The target is histidinol-phosphate transaminase from Actinomycetota.

Target sequence: MEARVARIAEERGRVAAALRDLPVDSWPSDANFILFRPRDRAADEVWGALLTHSVLIRNCADWDGLRGCLRVTIGTAEENDRFLHALKESL

Starting minibinder sequence: SEETRQEVIRILEDVVASARRAAEKGLAPGLGGLLRQLKVVLRVLRAGKRPYAAIARLMQQKVDEFRDVDNPEVQALVRQLEAFRDFNRAAA

This is the structural model for those sequences.
């Protein structure tokens, strides 16, 4: 397994674990992203709050079958930490 | 600067108006979603936040999404998105 692929899979697992401790629904993935749905705030509100922290993720909230969902691409450990920190402030 | 943020807001208000007209006419799929996201960005800027680099990245995503739509009014909107992207890049 290439070192980059192993690092992405490790970070995906770490981010997924962190999401389980937050008020979101999330789904397992073998891809380089995680899909999640905030339980307590509208997806557009959470997405906007992430923008105030200069964190941009994909807003899937009005896609068929993905209502209320946001999508985060797994990046470097530092990028993922910035995302998780901002998300905790945005929920 | 506050002057820059106000100018970004003024430009975005024009982009929102163009996106609204295009969405109301049903000129392409995804224009309703674009309009919703632009309105969120406007709210963020009006609240005093300045996420210019993130806004520029979002505008690039929207430019890529609509660049091949065969409609002159949509292509005019794409040019506005490109200009707004570039302004935000410079402000960042």
């Amino acid at each position: 397994m290439e070192a980059r692929v192993a690092r992405i899979a490790e970070e995906r697992g770490r981010v997924a674990a962190a999401l389980r401790d937050l008020p979101v629904d999330s789904w397992p993935s073998d891809a380089n992203f995680i899909l999640f749905r905030p339980r307590d705030r509208a997806a557009d509100e959470v997405w906007g709050a992430l923008l105030t922290h200069s964190v941009l993720i994909r807003n899937c909230a009005d896609w068929d079958g993905l209502r209320g969902c946001l999508r985060v691409t797994i990046g470097t450990a530092e990028e993922n930490d910035r995302f998780l920190h901002a998300l905790k402030e945005s929920l | 600067s506050e002057e820059t943020r106000q100018e970004v807001i003024r430009i975005l208000e024009d982009v929102v108006a163009s996106a609204r007209r295009a969405a109301e006419k049903g000129l392409a799929p995804g224009l309703g979603g674009l309009l919703r996201q632009l309105k969120v960005v406007l709210r963020v800027l009006r609240a005093g936040k300045r996420p210019y680099a993130a806004i520029a990245r979002l505008m690039q995503q929207k430019v890529d999404e609509f660049r091949d739509v065969d409609n002159p009014e949509v292509q005019a909107l794409v040019r506005q998105l490109e200009a707004f992207r570039d302004f935000n890049r410079a402000a960042a």

All structures and binding outcomes described here are computed predictions, not measurements.

## Trial 1: V44S+L58I

In the starting design, which serves as the first lead, binder V44 on helix 2 rests against target G48 and T52, and binder L58 on helix 3 against target W47 and L56. V44S+L58I is predicted to be strongly deleterious and is not kept. The variant has no reliable bound arrangement. Serine may give up needed nonpolar contact, or isoleucine may fit poorly, but their effects cannot be separated.

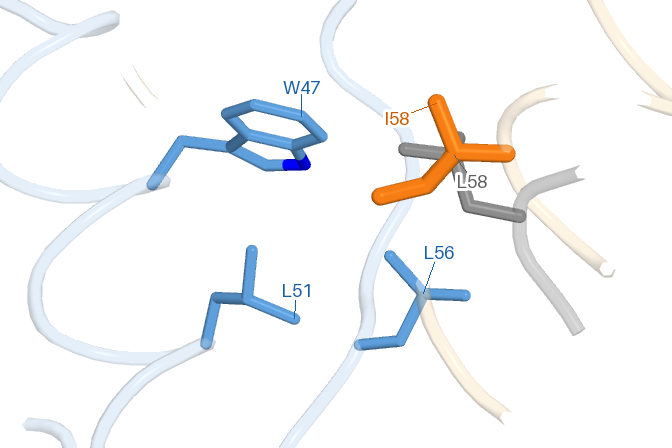
Binder edit L58I near target W47, L51 and L56, with the old side chain in gray, the new one in orange and target residues in blue. These views use one predicted model apiece and draw its polar contacts as dashes; a bond that most other predictions lack is treated as absent in the text.

## Trial 2: V40I

Binder V40, on helix 2, lies against target D44 and W47. V40I is predicted to improve binding, and the variant becomes the current lead. Isoleucine touches the same target residues, so its extra carbon probably fills the existing space more completely.

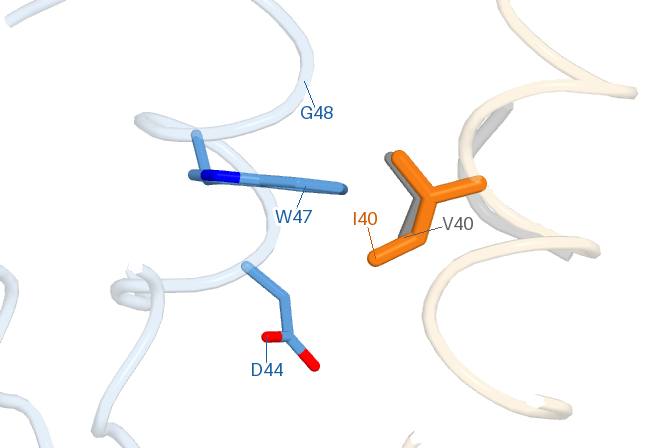
Binder edit V40I beside target D44, W47 and G48.

## Trial 3: R36Q+I40L

Binder R36, on helix 2, forms salt bridges with target D44 and D62, while binder I40 meets target D44 and W47. With R36Q+I40L, the modelled interaction gets much weaker, and the current lead stands. The binder can no longer be placed with confidence. Losing the positive charge is a plausible cause, although leucine's different branching may contribute.

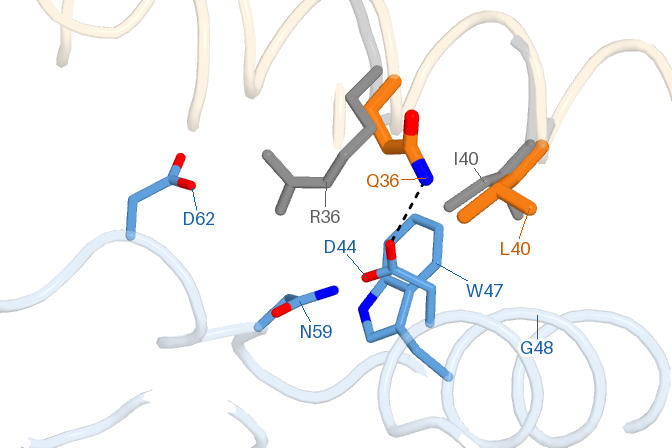
Binder edits R36Q+I40L with target D44, W47, G48, N59 and D62.

## Trial 4: Q37H+L58Y

Binder Q37, on helix 2, contacts target W47, and binder L58 contacts target W47 and L56. Q37H+L58Y comes out far behind in the prediction and is set aside.

Both new residues keep those partners, and histidine adds a hydrogen bond to target N59. Binder V41 reaches target W47 and binder R43 forms a salt bridge with target E45, while binder R36 loses its packing against target D62. The contacts, mostly gains, do not explain the result.

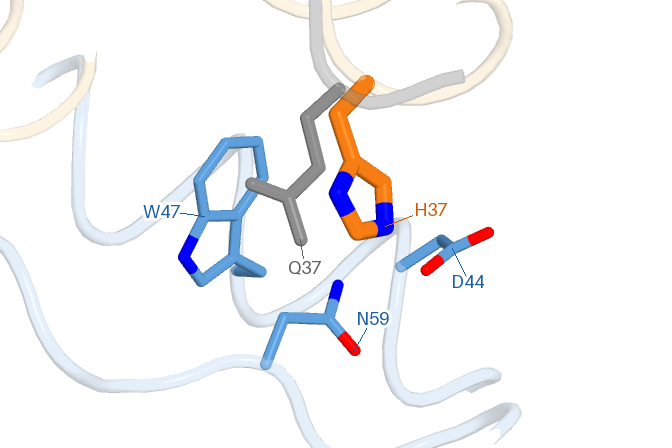
Binder edit Q37H near target D44, W47 and N59.

## Trial 5: I40R

I40R puts arginine where the binder's isoleucine sits against target D44 and W47. The edit is predicted to be very harmful and is dropped. No dependable complex emerges. Despite the nearby acidic residue, this site appears to prefer a nonpolar surface for the target tryptophan over a long, charged side chain.

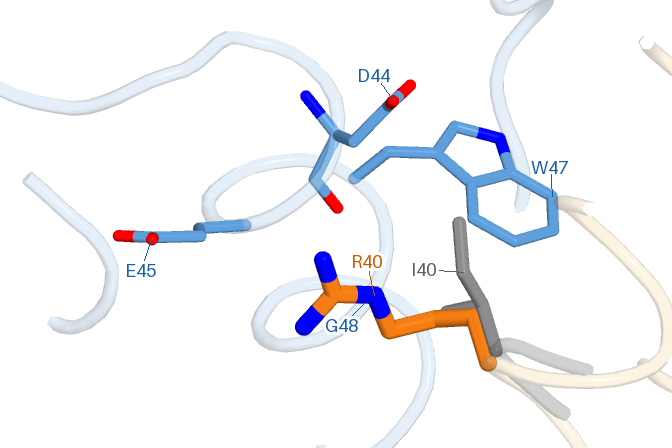
Binder edit I40R with target D44, E45, W47 and G48.

## Trial 6: L34F+R50V

Neither binder L34, on helix 2, nor binder R50, in the following loop, touches the target consistently. L34F+R50V is predicted to impair binding and is not adopted. The new residues also lack steady target contacts, though binder V41 now meets target W47. The interface offers no clear explanation, and an effect on the binder's own fold is possible.

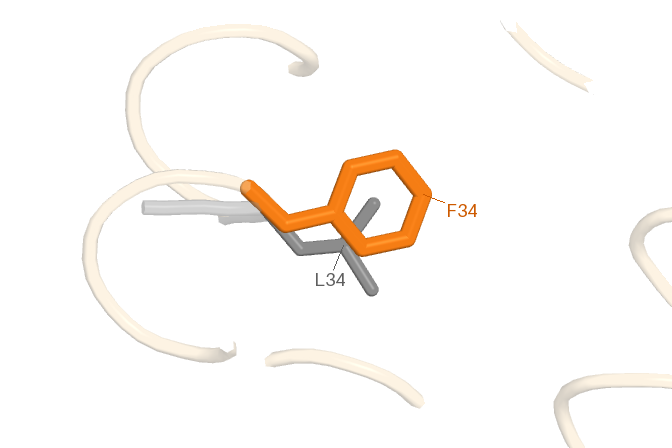
Binder edit L34F, with no target residue near enough to be drawn.

## Trial 7: R36W+V44N

In the current lead, binder R36 pairs with target D44 and D62, and binder V44 touches target T52. The modelled interaction gets far weaker with R36W+V44N, so neither edit is retained. How this variant would sit on the target is uncertain. It removes a complementary charge and makes a nonpolar contact polar, and either change could be responsible.

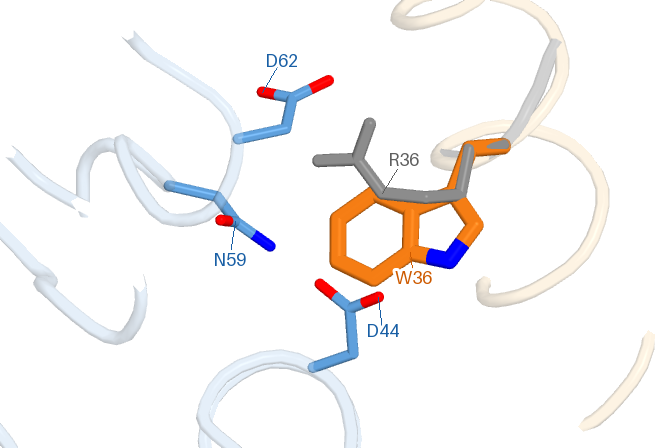
Binder edit R36W, overlaid on the current lead's pose, with target D44, N59 and D62.

## Trial 8: V44I+E65D

Binder V44 touches target T52, whereas binder E65, on helix 3, has no stable target partner. V44I+E65D is predicted to be beneficial, and both edits join V40I in the current lead.

Binder I44 spreads across target G48, L51 and T52, and binder D65 forms a salt bridge with target R58. Binder R57 also gains a hydrogen bond to the backbone of target S54, while binder K49 leaves target T52. Fuller packing and a better-placed carboxylate may both help, but this trial isolates neither.

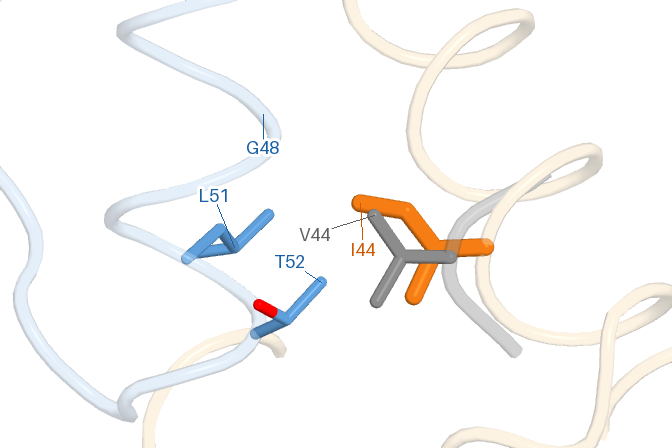
Binder edit V44I beside target G48, L51 and T52.

## Trial 9: I40T+D65E

Binder I40 lies against target D44 and W47, and binder D65 pairs with target R58. I40T+D65E is predicted to impair binding severely, leaving the current lead in place.

Threonine keeps target W47 but loses target D44, glutamate only grazes target R58, and binder K49 returns to target T52. A smaller, more polar residue at binder position 40 and the missing salt bridge could each account for part of the decline.

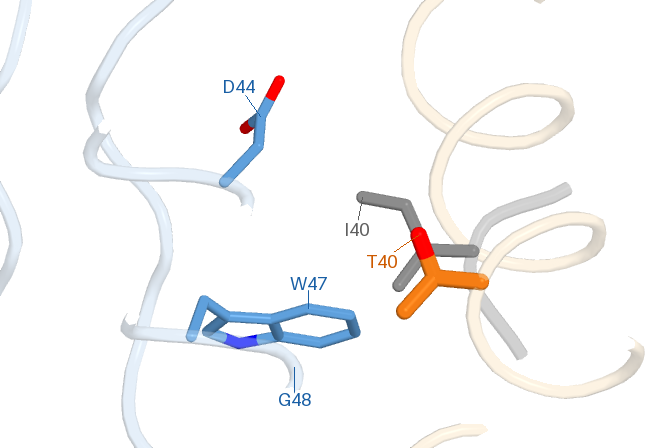
Binder edit I40T near target D44, W47 and G48.

## Trial 10: I40W+R57G

Binder I40 contacts target D44 and W47. Binder R57, on helix 3, leans on target L56 and hydrogen-bonds to the backbone of target S54. I40W+R57G is predicted to be roughly neutral and is not carried forward.

Tryptophan keeps isoleucine's partners and extends to target E45 and G48, while glycine hardly reaches target L56. Binder K49 and Q61 gain contact with target T52 and L56, respectively. Binder position 40 seems to have room for a large aromatic group, although a gain from one edit could mask a loss from the other.

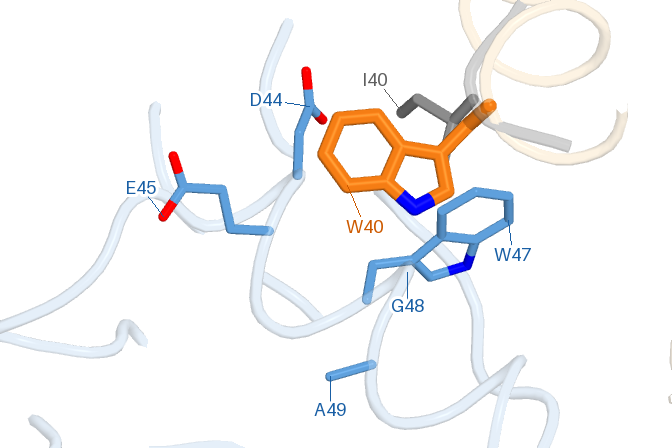
Binder edit I40W with target D44, E45, W47, G48 and A49.

## Trial 11: Q37N+D65E

Binder Q37 rests on target W47, and binder D65 makes a salt bridge with target R58. Q37N+D65E comes out behind in the prediction and is discarded.

Asparagine stays on target W47 and adds a hydrogen bond to target N59. Glutamate has no steady partner, however, and binder R36 loses its salt bridge to target D62. The lost charge pairs may outweigh the new bond. As in trial 9, glutamate does not reproduce aspartate's interaction, which suggests that side-chain length matters at binder position 65.

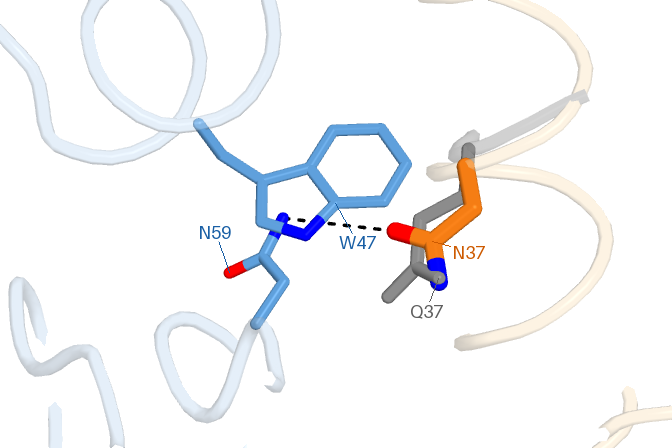
Binder edit Q37N beside target W47 and N59.

## Trial 12: R57G+Q61M

Binder R57 contacts target L56 and the backbone of target S54, while binder Q61, a turn further along helix 3, touches target R58. R57G+Q61M is predicted to be helpful, and both edits enter the current lead.

Glycine gives up the hydrogen bond and only brushes target L56, but methionine lies against both target L56 and R58. Its flexible, nonpolar chain may cover the leucine surface that arginine vacates. Neither edit is tried alone, so the benefit belongs to the pair.

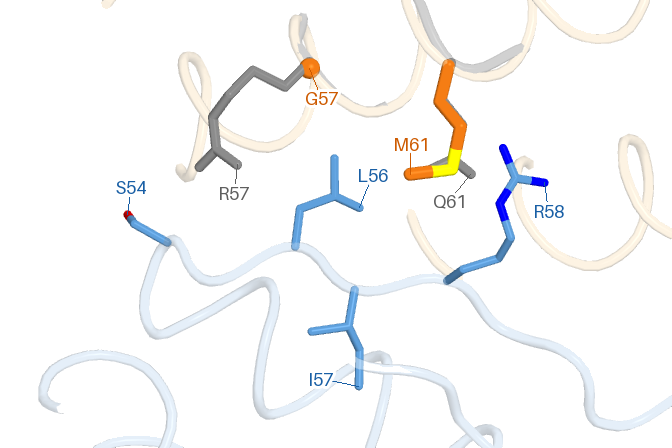
Binder edits R57G+Q61M with target S54, L56, I57 and R58.

## Trial 13: V41K+I44N

On helix 2, binder V41 makes marginal contact with target L51, and binder I44 covers target G48, L51 and T52. V41K+I44N is predicted to be highly deleterious and is not kept. The prediction yields no well-defined binding mode. Charged and polar groups are probably costly to bury near the target leucine, though either edit could dominate.

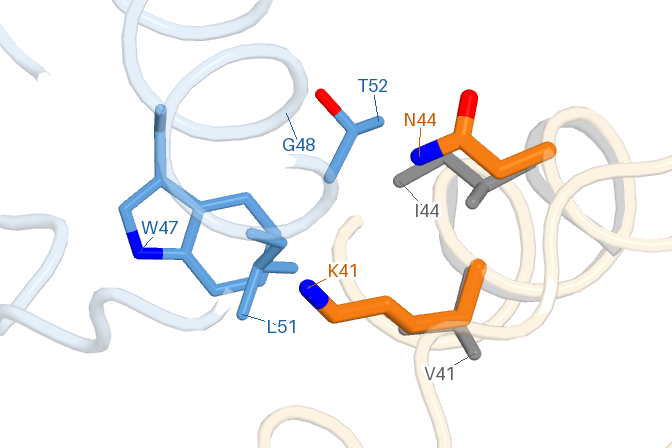
Binder edits V41K+I44N, superimposed on the current lead's pose, with target W47, G48, L51 and T52.

## Trial 14: R36Y+V41F

Binder R36 bridges target D44 and D62, and binder V41 sits just within reach of target L51. R36Y+V41F comes out far behind the current lead in the prediction and is dropped. Its placement is too uncertain to assign contacts. Tyrosine cannot supply the positive charge, and phenylalanine may crowd the interface, so there is more than one plausible cause.

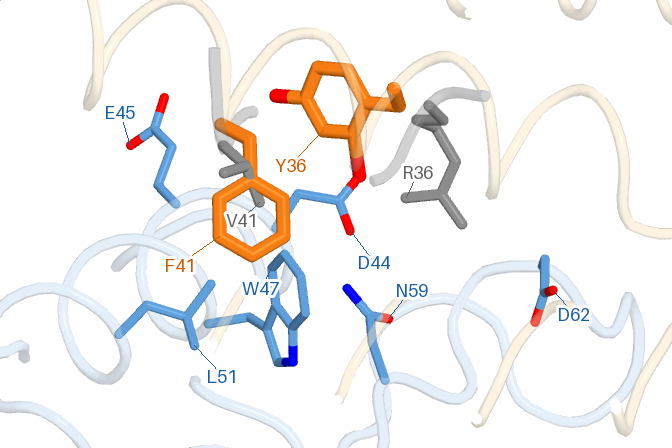
Binder edits R36Y+V41F with target D44, E45, W47, L51, N59 and D62.

## Trial 15: R36T+Q37W

These neighboring binder residues have different roles: R36 pairs with target D44 and D62, and Q37 lies against target W47. R36T+Q37W is predicted to impair binding greatly, and the current lead is retained. No convincing bound structure results. Short, neutral threonine is probably a poor partner for the acidic residues, and tryptophan's bulk may add to the problem.

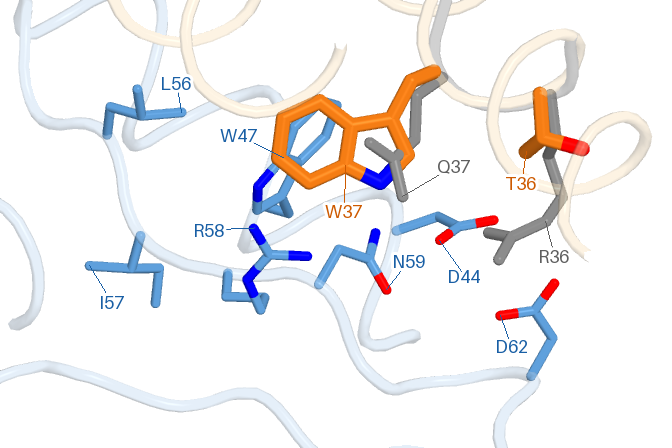
Binder edits R36T+Q37W, overlaid on the current lead's pose, with target D44, W47, L56, I57, R58, N59 and D62.

## Trial 16: R36K

R36K substitutes lysine for the binder arginine that pairs with target D44 and D62. The edit is predicted to be harmless but brings no clear gain, so arginine stays. Lysine preserves the salt bridges and lies against target D44 instead of D62. This suggests that the site depends on a positive charge on a long side chain more than on arginine itself.

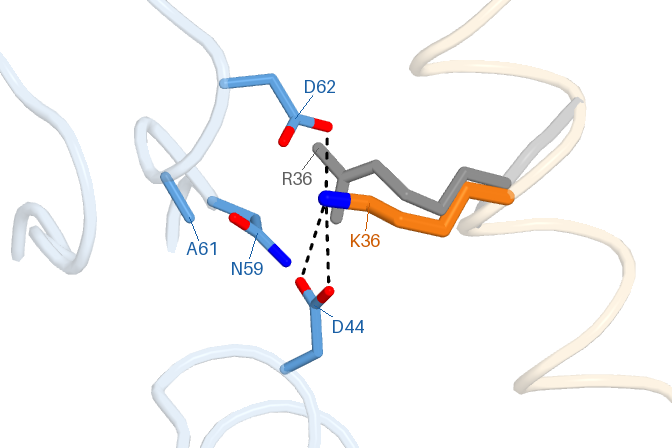
Binder edit R36K near target D44, N59, A61 and D62.

## Trial 17: Q37Y+M61W

Binder Q37 touches target W47, and binder M61 spans target L56 and R58. With Q37Y+M61W, the modelled interaction gets much weaker, and the pair is set aside.

Both rings keep the earlier partners. Tyrosine also hydrogen-bonds to the backbone of target N59, tryptophan reaches target I57, and binder K49 regains target T52. Target R58 is no longer close to the like charge of binder K62, but it also loses its salt bridge with binder D65. The added bulk may disturb that pairing at a cost the new contacts do not repay.

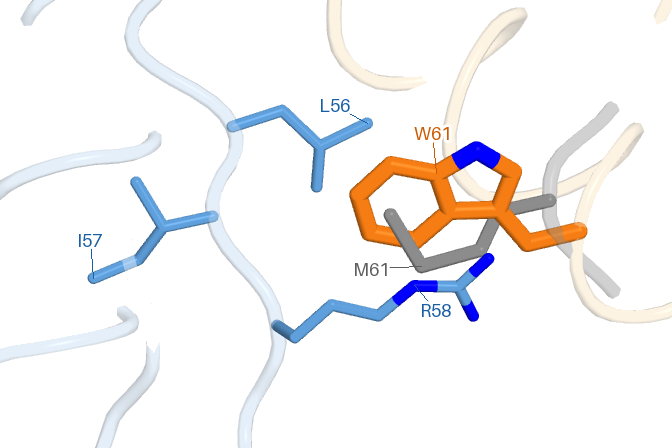
Binder edit M61W beside target L56, I57 and R58.

## Trial 18: R36E+D65S

Binder R36 forms salt bridges with target D44 and D62, as binder D65 does with target R58. R36E+D65S is predicted to be very harmful and is not adopted.

Neither new residue holds a steady target contact. Binder K49 meets target T52, and binder K62 is no longer near target R58. Glutamate is probably repelled by the target's acidic patch, while serine cannot replace the charge pair on helix 3.

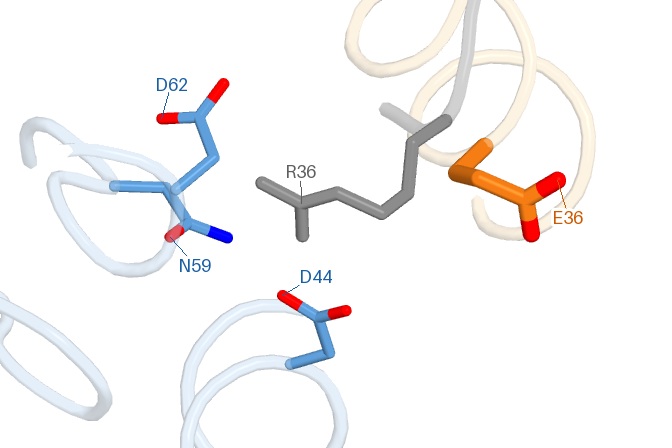
Binder edit R36E with target D44, N59 and D62.

## Trial 19: I40E+V41R

Binder I40 sits against target D44 and W47, and binder V41 skims target L51. I40E+V41R is predicted to be strongly deleterious, and the current lead is unchanged. The variant finds no reliable position on the target. Glutamate may be repelled by target D44, and both edits bring charge to a largely nonpolar contact.

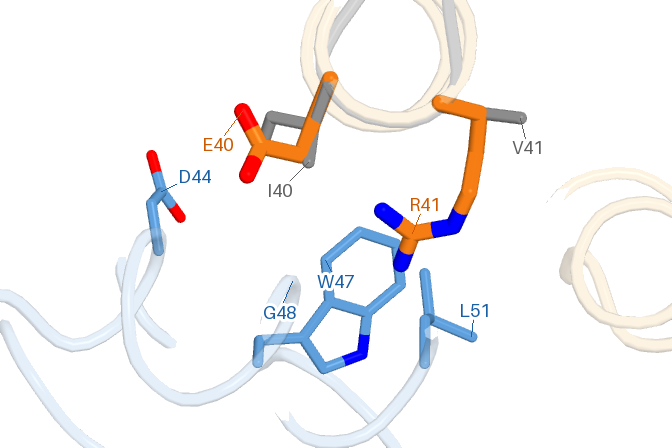
Binder edits I40E+V41R, superimposed on the current lead's pose, with target D44, W47, G48 and L51.

## Final design and target preferences

The best design overall is the lead from trial 12, which carries V40I+V44I+R57G+Q61M+E65D. It comes out far ahead of the starting design in the prediction, and its interface is modelled with confidence.

Final sequence: SEETRQEVIRILEDVVASARRAAEKGLAPGLGGLLRQLKIVLRILRAGKRPYAAIAGLMQMKVDDFRDVDNPEVQALVRQLEAFRDFNRAAA

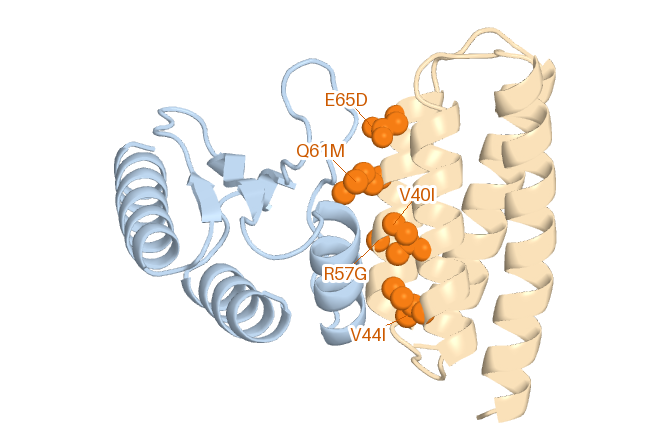
The whole final complex, with the target in pale blue, the binder in pale orange and side chains that differ from the start as orange spheres.

On binder helix 2, the predictions favor a long, positive side chain at position 36, arginine or lysine, facing target D44 and D62. They also favor nonpolar packing along the target helix, with binder I40 against target D44 and W47, and binder I44 against target G48, L51 and T52. Isoleucine at binder position 40 is the only predicted gain traced to a single edit. Binder Q37 and P51 extend this surface by touching target W47 and L51, respectively.

On helix 3, the favored arrangement places binder A54 against target S54, binder L58 against target W47 and L56, and binder M61, in combination with G57, across target L56 and R58. Aspartate at binder position 65 makes a salt bridge with target R58 that glutamate does not.

The predictions disfavor variants that remove the positive charge at binder position 36, put charged or small polar residues at 40 or 44, put large or charged residues at 41, or introduce aromatic rings at 37. Most of this evidence comes from paired edits, so the individual preferences remain inferences. Added contacts are not enough to improve predicted binding: the favored designs combine nonpolar packing with intact salt bridges on both helices.